# Substitutions in a minibinder against a BolA family transcriptional regulator

The target is a BolA family transcriptional regulator from unclassified Candidatus Gracilibacteria.

Target sequence: MNNLYIEVEKRLRNVFGENVNIDFHDEKGDGKHFYLYIVSDIFEGKSRVERSKVVYSLLDDLLKTDYIHALRLKLKTNSEIIN

Starting binder sequence: NMEEEEEKIKELKEKAQSYLDRLEMFLIYGDFEGLKRIGKELYEVLKEINPELAERFKRKYNELMKKKNSFKSYDDFIEELFKLLDEVRKALQ

Folding the sequences together gives this model.
Amino acid sequence: MNNLYIEVEKRLRNVFGENVNIDFHDEKGDGKHFYLYIVSDIFEGKSRVERSKVVYSLLDDLLKTDYIHALRLKLKTNSEIIN
Amino acid sequence: NMEEEEEKIKELKEKAQSYLDRLEMFLIYGDFEGLKRIGKELYEVLKEINPELAERFKRKYNELMKKKNSFKSYDDFIEELFKLLDEVRKALQ
């Protein structure tokens, strides 16, 4: 799925902004287990569940059709990043 | 030998992390058959890593699943489950 990265990045940047800090990659090299790291102040005031819901709603069809089998999320604000 | 045991534990921890991620997904989607299946698989992996952790997880997970309908909302139930899963993640570090 060479276009998966382009599609996921496009959807995320539409919501989080073009300059958002995003890392999306195949964590195990098996085309099934992905890691997604986002740093955005859109997450301010949101619980981990609320943040996860935002991301899952953007990737819903990819998760339900199993193009993304498992997705490990790290969803932070700029103030939560360790210096 | 010790090196083989260390590699086995590392692989089990990675497997547990994958099950934790999938449990969170199934919670968000409300897939209770998936939750039951993956919760059982996580317990078995945790038992190989740290039996005391596995038993704490099993007890708390079963308690939360039993009283799912006692929460004010489904989101409150998810929040409590996420707290438990985070405790397990920290214990695996």

All structures and outcomes below are computed predictions, plausible but not checked by experiment.

## Design 1: positions 21 and 24

With proline in place of Asp21 and leucine in place of Glu24, the binder ranks worse than the starting design, which remains the incumbent. Both positions lie in binder helix 1, where Asp21 rests against target Arg72 and Glu24 forms a salt bridge with target Arg48.

The variant cannot be placed reliably on the target, so its contacts are unknown. Proline tends to disrupt a helix, and leucine cannot pair with a positive charge. Either could account for the result.

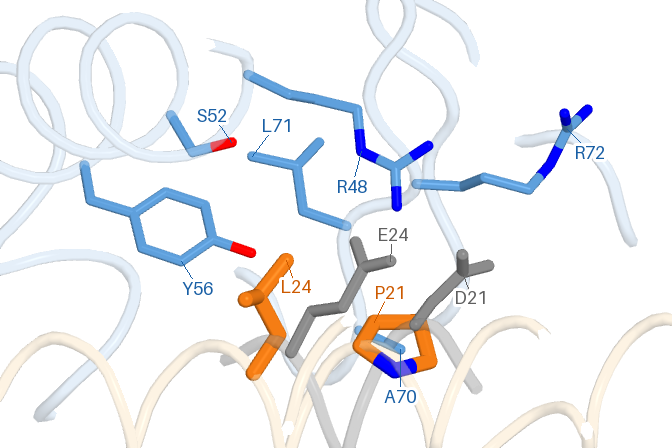
Proline in place of Asp21 and leucine in place of Glu24, near target Arg48, Tyr56 and Arg72, with old side chains gray, new ones orange and target residues blue. Each close-up shows one of several predicted models, with close polar atoms joined by dashes; some don't hold up in repeat predictions, and the text doesn't count them.

## Design 2: positions 29 and 82

Leucine in place of Tyr29, together with glutamate in place of Phe82, also ranks worse, and neither is kept. In the incumbent, Tyr29 of helix 1 hydrogen-bonds to target Asp60 and lies against target Leu63 and Lys64. Phe82, in binder helix 4, covers target Arg48 and Val49.

Again, no dependable pose emerges. Leucine lacks the hydroxyl for the hydrogen bond, and glutamate puts a charge where a ring met a nonpolar valine. Both are plausible costs, but their shares cannot be separated.

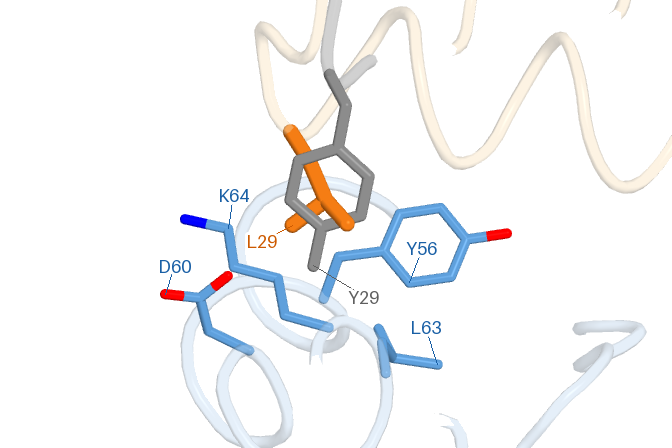
Leucine in place of Tyr29, with target Tyr56, Asp60, Leu63 and Lys64.

## Design 3: position 75

Methionine in place of Asp75 ranks far worse, leaving the incumbent unchanged. Asp75, in binder helix 4, forms a salt bridge with Lys53 on a target helix. Uncharged methionine cannot do the same, and the variant's position on the target becomes uncertain. As this is the only substitution, the charge pair probably helps to locate helix 4.

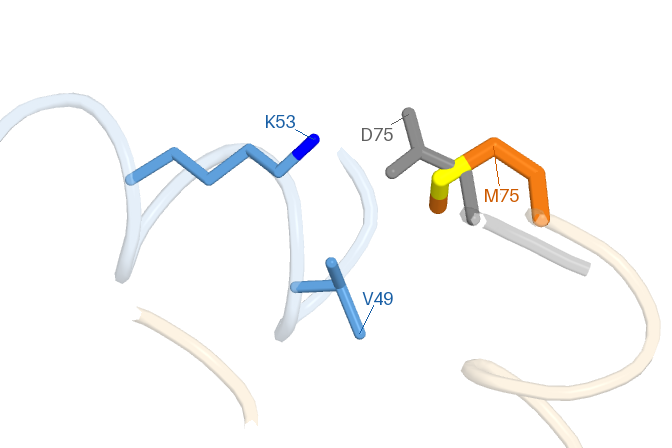
Methionine in place of Asp75, with the variant laid onto the earlier design's pose beside target Val49 and Lys53.

## Design 4: position 25

Tyrosine in place of Met25 ranks better, and this design becomes the incumbent. In binder helix 1, methionine sits against target Tyr56 and Leu63. Tyrosine preserves that packing and adds a hydrogen bond to target Asp60. A ring tipped with a hydroxyl seems well suited to this nonpolar patch with an acidic edge.

The neighbors adjust too. Binder Ile28 gains contact with target Ser52, while binder Tyr29 loses its hydrogen bond to target Asp60 and its contact with target Leu63.

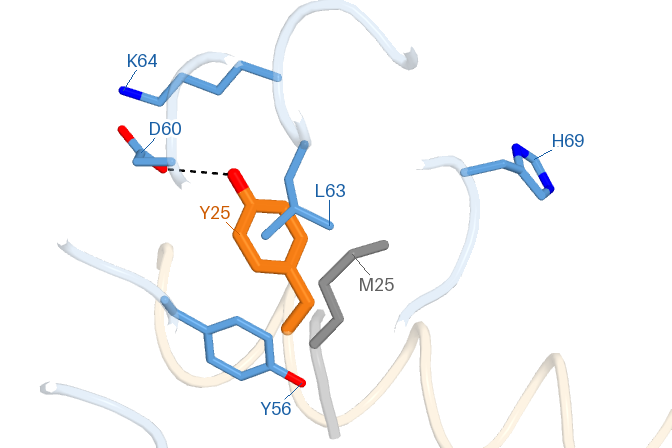
Tyrosine in place of Met25, with target Tyr56, Asp60 and Leu63.

## Design 5: position 17

With tryptophan in place of Gln17, the ranking is about the same, and the incumbent keeps glutamine. Either side chain reaches from binder helix 1 to lie against Arg72 on a target strand. Aromatic rings can interact favorably with arginine, but here the larger side chain finds no new partner and appears to add little.

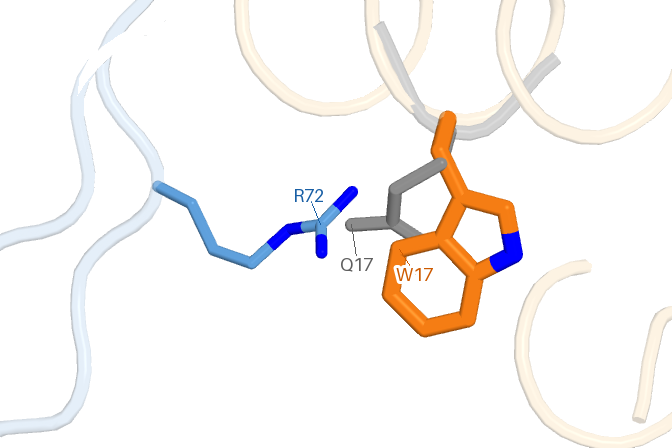
Tryptophan in place of Gln17, beside target Arg72.

## Design 6: positions 79 and 89

A design with arginine in place of Glu79 and asparagine in place of Arg89 ranks worse and is set aside. In binder helix 4, Glu79 hydrogen-bonds to target Ser47 and rests on target Val49, whereas Arg79 only grazes the valine. Binder Arg89 sits near the similarly charged target Arg48, and Asn89 makes no lasting contact. Elsewhere, binder Tyr29 leaves target Lys64 to lie against target Tyr56 and hydrogen-bond to the backbone of target Ser57.

Losing the glutamate's contacts may outweigh any relief from repulsion, although neither substitution is seen alone.

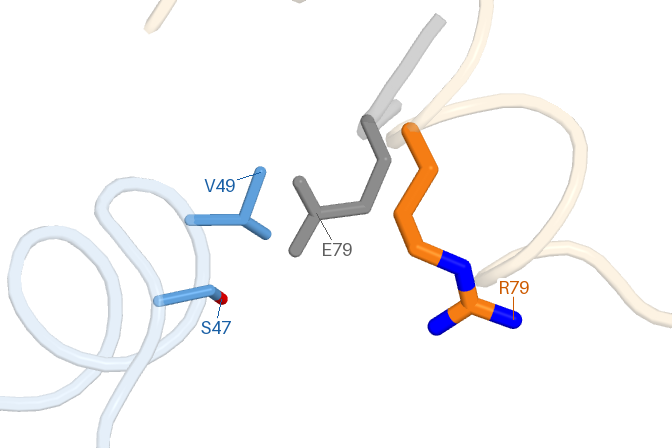
Arginine in place of Glu79, with target Ser47 and Val49.

## Design 7: position 21

Tyrosine in place of Asp21 ranks far worse than the incumbent, so aspartate stays. Both side chains lie against target Leu71 and Arg72, and the contacts do not explain the drop. One possibility is that a small, negative residue suits the space beside the arginine much better than a bulky, neutral ring.

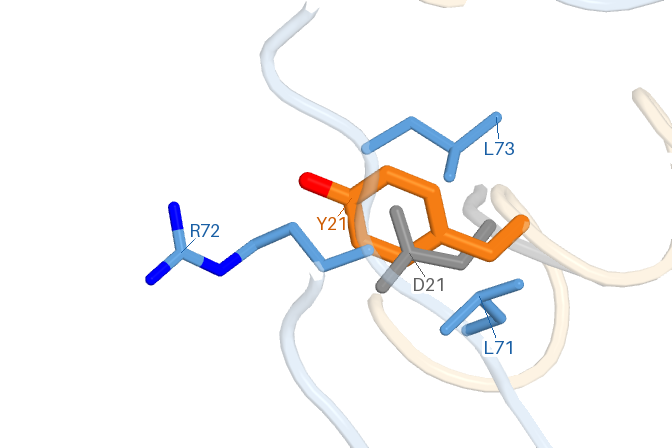
Tyrosine in place of Asp21, with target Leu71, Arg72 and Leu73.

## Design 8: positions 24 and 89

Combining alanine in place of Glu24 with serine in place of Arg89 gives a design that ranks worse, and the incumbent stands. Binder Ala24 cannot form the salt bridge with target Arg48 and merely brushes target Tyr56. Binder Ser89 removes a positive charge near that arginine but has no consistent partner. The hydrogen bond from binder Glu79 to target Ser47 also disappears. The missing salt bridge is a likely cause, though the paired change leaves this open.

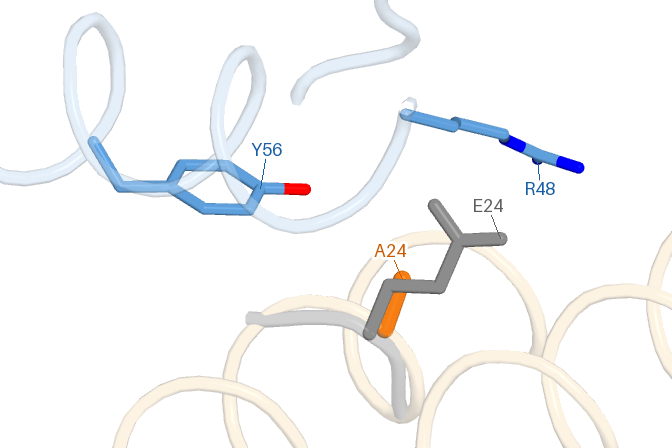
Alanine in place of Glu24, with target Arg48 and Tyr56.

## Design 9: position 34

Serine in place of Gly34 ranks better and is carried forward with Tyr25. The position is in binder helix 2, and neither residue keeps any contact with the target, so the interface offers no explanation. Serine restricts the backbone more than glycine does and might steady the binder's fold.

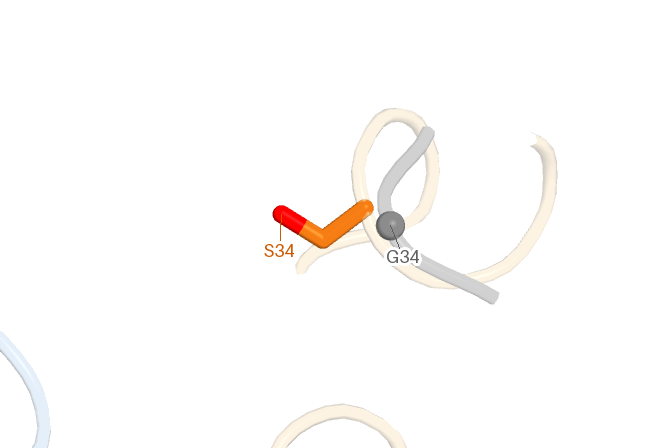
Serine in place of Gly34, with no target residue close enough to be drawn.

## Design 10: position 25

Lysine in place of Tyr25 ranks roughly level with the incumbent, which retains tyrosine. The lysine still lies along target Tyr56 and Leu63. It gives up the hydrogen bond to target Asp60, but forms a salt bridge with target Asp66 and hydrogen-bonds to the target backbone at Leu63 and Ile68.

Meanwhile, binder Arg22 gains a hydrogen bond to target His69, and binder Tyr29 meets target Tyr56 and hydrogen-bonds to target Asp60. The added contacts bring no clear advantage. Lysine and tyrosine may be alternative ways of supplying a nonpolar body with a polar tip.

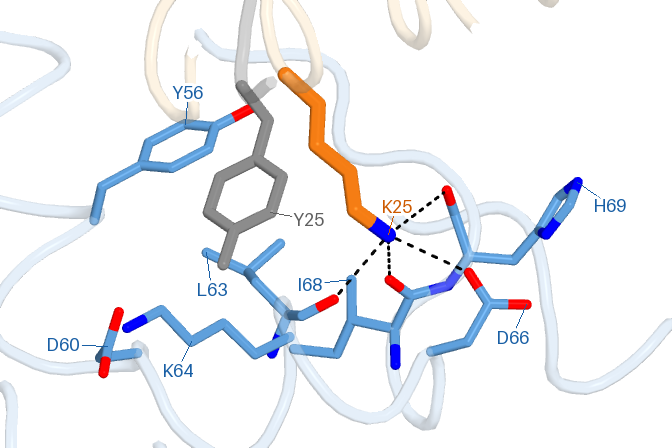
Lysine in place of Tyr25, with target Tyr56, Asp60, Leu63, Asp66 and Ile68.

## Design 11: positions 79 and 89

With tyrosine in place of both Glu79 and Arg89, the design ranks worse and is dropped. Binder Tyr79 lacks the hydrogen bond to target Ser47 and hardly reaches target Val49, while binder Tyr89 hydrogen-bonds to target Arg72. Binder Gln17 loses its contact with that arginine, and binder Tyr29 comes to rest against target Asp60.

As in design 6, the result suggests that binder Glu79 is useful, but position 89 changes in both cases and may contribute.

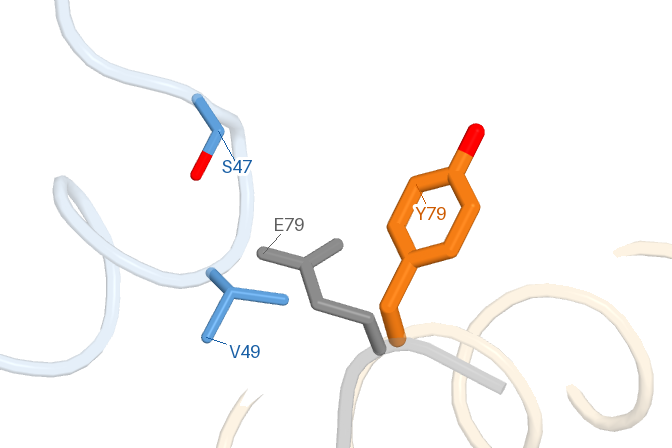
Tyrosine in place of Glu79, with target Ser47 and Val49.

## Design 12: positions 14 and 24

Tyrosine in place of Glu14 and aspartate in place of Glu24 together rank better, and both enter the incumbent. In binder helix 1, Glu14 makes only glancing contact with Lys28 in a target loop. Tyrosine lies against target Lys28 and His33 and hydrogen-bonds to target Glu27. Binder Asp24 preserves the salt bridge with target Arg48 using a shorter side chain.

The new contacts at position 14 could explain the gain, but so could a less flexible acid at position 24.

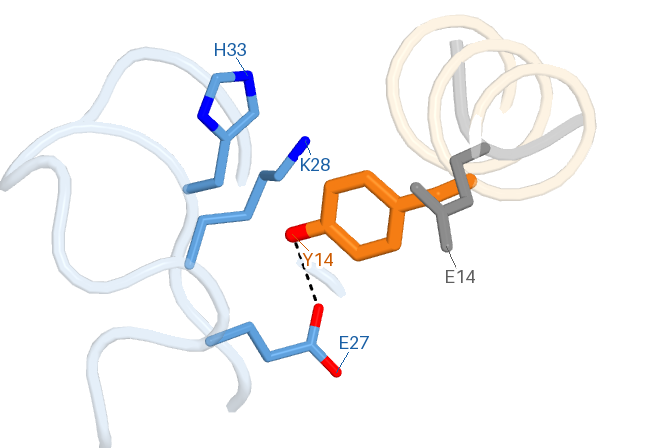
Tyrosine in place of Glu14, with target Glu27, Lys28 and His33.

## Design 13: positions 14 and 29

The design with serine in place of Tyr14 and glutamate in place of Tyr29 ranks better and takes over as the incumbent. Binder Ser14 gives up the contacts with target Glu27 and His33, and hydrogen-bonds to target Lys28 through both backbone and side chain. Binder Glu29 forms a salt bridge with target Lys64, which the tyrosine only leaned against, although it also brings a negative charge near target Asp60.

Polar pairing with these target lysines may be worth more than aromatic packing. Neither substitution can be credited alone.

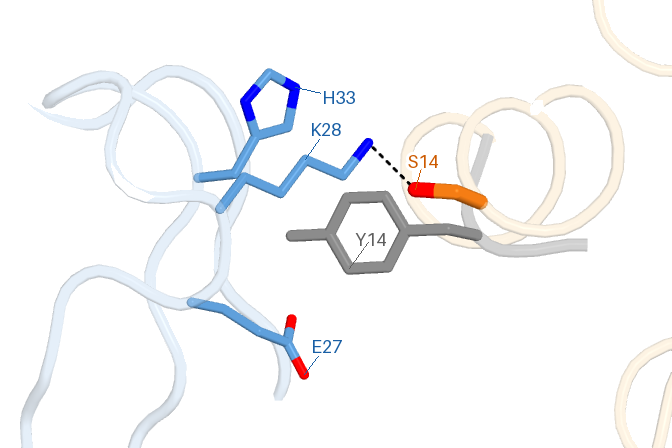
Serine in place of Tyr14, with target Glu27, Lys28 and His33.

## Design 14: position 28

Serine in place of Ile28 ranks worse, so isoleucine is retained. From binder helix 1, Ile28 fits against Ser52, Lys53 and Tyr56 on a target helix. Serine still touches the lysine and tyrosine but no longer reaches target Ser52.

The losses extend to binder helix 4, where Asp75 loses its salt bridge with target Lys53, Ile78 its contact with target Val49, and Phe82 its contact with target Arg48. Binder Ser18 gains a hydrogen bond to target Lys28 and binder Asp24 meets target Tyr56, apparently without compensating. The branched, nonpolar isoleucine probably helps to seat both binder helices.

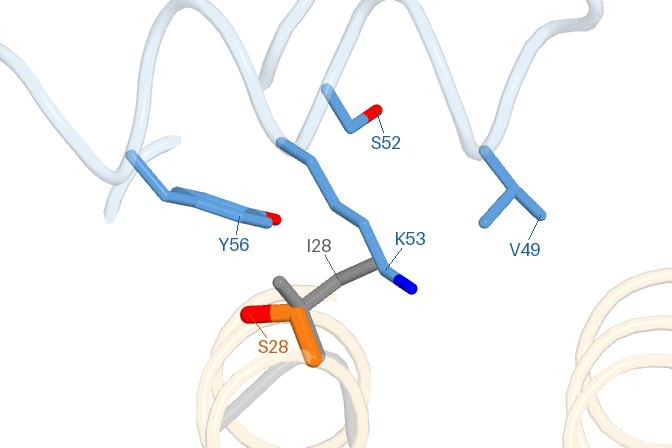
Serine in place of Ile28, with target Val49, Ser52, Lys53 and Tyr56.

## Design 15: positions 14 and 29

Aspartate in place of Ser14, combined with tyrosine in place of Glu29, ranks worse and does not displace the incumbent. Binder Asp14 keeps the backbone hydrogen bond to target Lys28, but despite its opposite charge, its side chain only rests against the lysine. Binder Tyr29 exchanges the salt bridge with target Lys64 for simple packing. Each site loses a polar interaction, which fits the interpretation of design 13 without showing which matters more.

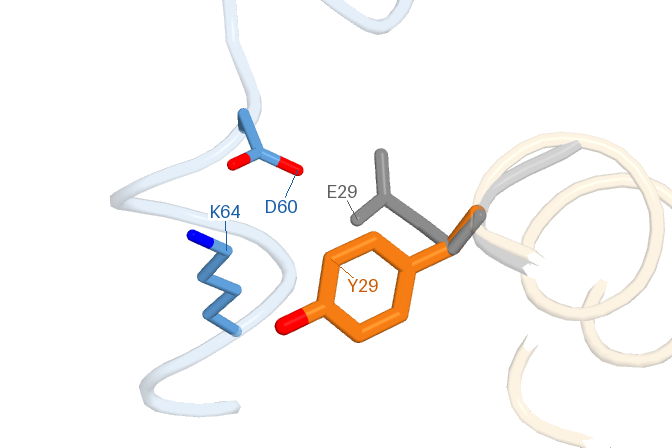
Tyrosine in place of Glu29, with target Asp60 and Lys64.

## Design 16: positions 18 and 61

Threonine in place of Ser18 and phenylalanine in place of Tyr61 leave the ranking essentially unchanged, and neither is adopted. In binder helix 1, Ser18 hydrogen-bonds to target His33. Threonine instead sits against that histidine and hydrogen-bonds to target Lys28, possibly an even trade. Position 61, in binder helix 3, has no persistent target contact with either ring.

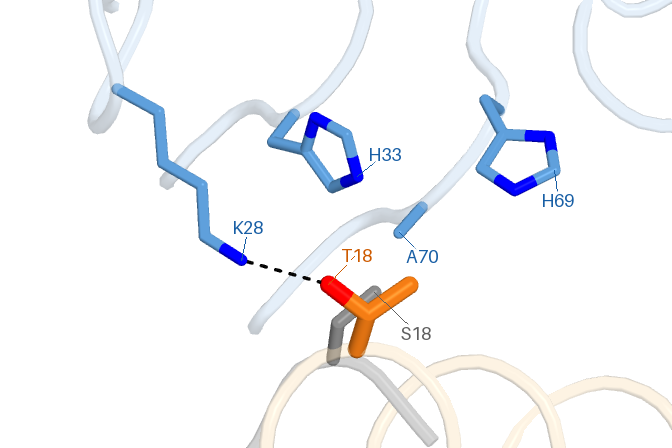
Threonine in place of Ser18, with target Lys28, His33, His69 and Ala70.

## The final design

Design 13 is the best overall. It ranks far better than the starting design, and its interface is predicted with confidence. It carries serine in place of Glu14, aspartate in place of Glu24, tyrosine in place of Met25, glutamate in place of Tyr29 and serine in place of Gly34.

Final binder sequence: NMEEEEEKIKELKSKAQSYLDRLDYFLIEGDFESLKRIGKELYEVLKEINPELAERFKRKYNELMKKKNSFKSYDDFIEELFKLLDEVRKALQ

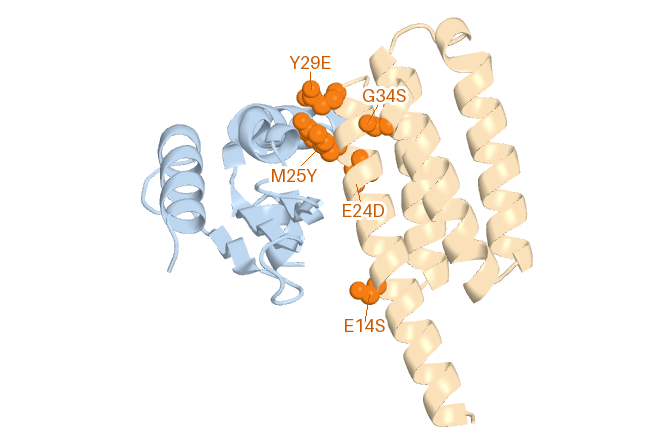
The whole final complex, with the target pale blue, the binder pale orange and the side chains that differ from the start as orange spheres.

## What this target wants from a binder

The predictions favor an interface carried by binder helices 1 and 4, with nonpolar packing flanked by acids that meet the target's positive charges. Single substitutions give the clearest support for binder Asp75 opposite target Lys53, and for binder Asp21, which forms a salt bridge with target Arg72 in the final model. They also favor a bulky nonpolar residue at binder position 28, and a nonpolar body with a polar tip, tyrosine or lysine, at position 25 against target Tyr56 and Leu63. Serine is favored over glycine at binder position 34, despite making no steady contact.

Paired substitutions give weaker support for an acid at binder position 24 facing target Arg48, and for binder Glu79 and Phe82 around target Ser47, Arg48 and Val49. Binder Ser14 and Glu29 are favored together, meeting target Lys28 and Lys64 respectively. Binder Asp86 also pairs with target Arg48, but is never varied.

The predictions argue against removing the acids at binder positions 21, 24, 75 and 79, putting proline or a large ring at position 21, or making position 28 small and polar. Extra contacts alone do not ensure a better ranking, and neither does removing an apparent charge repulsion when another interaction is lost alongside it.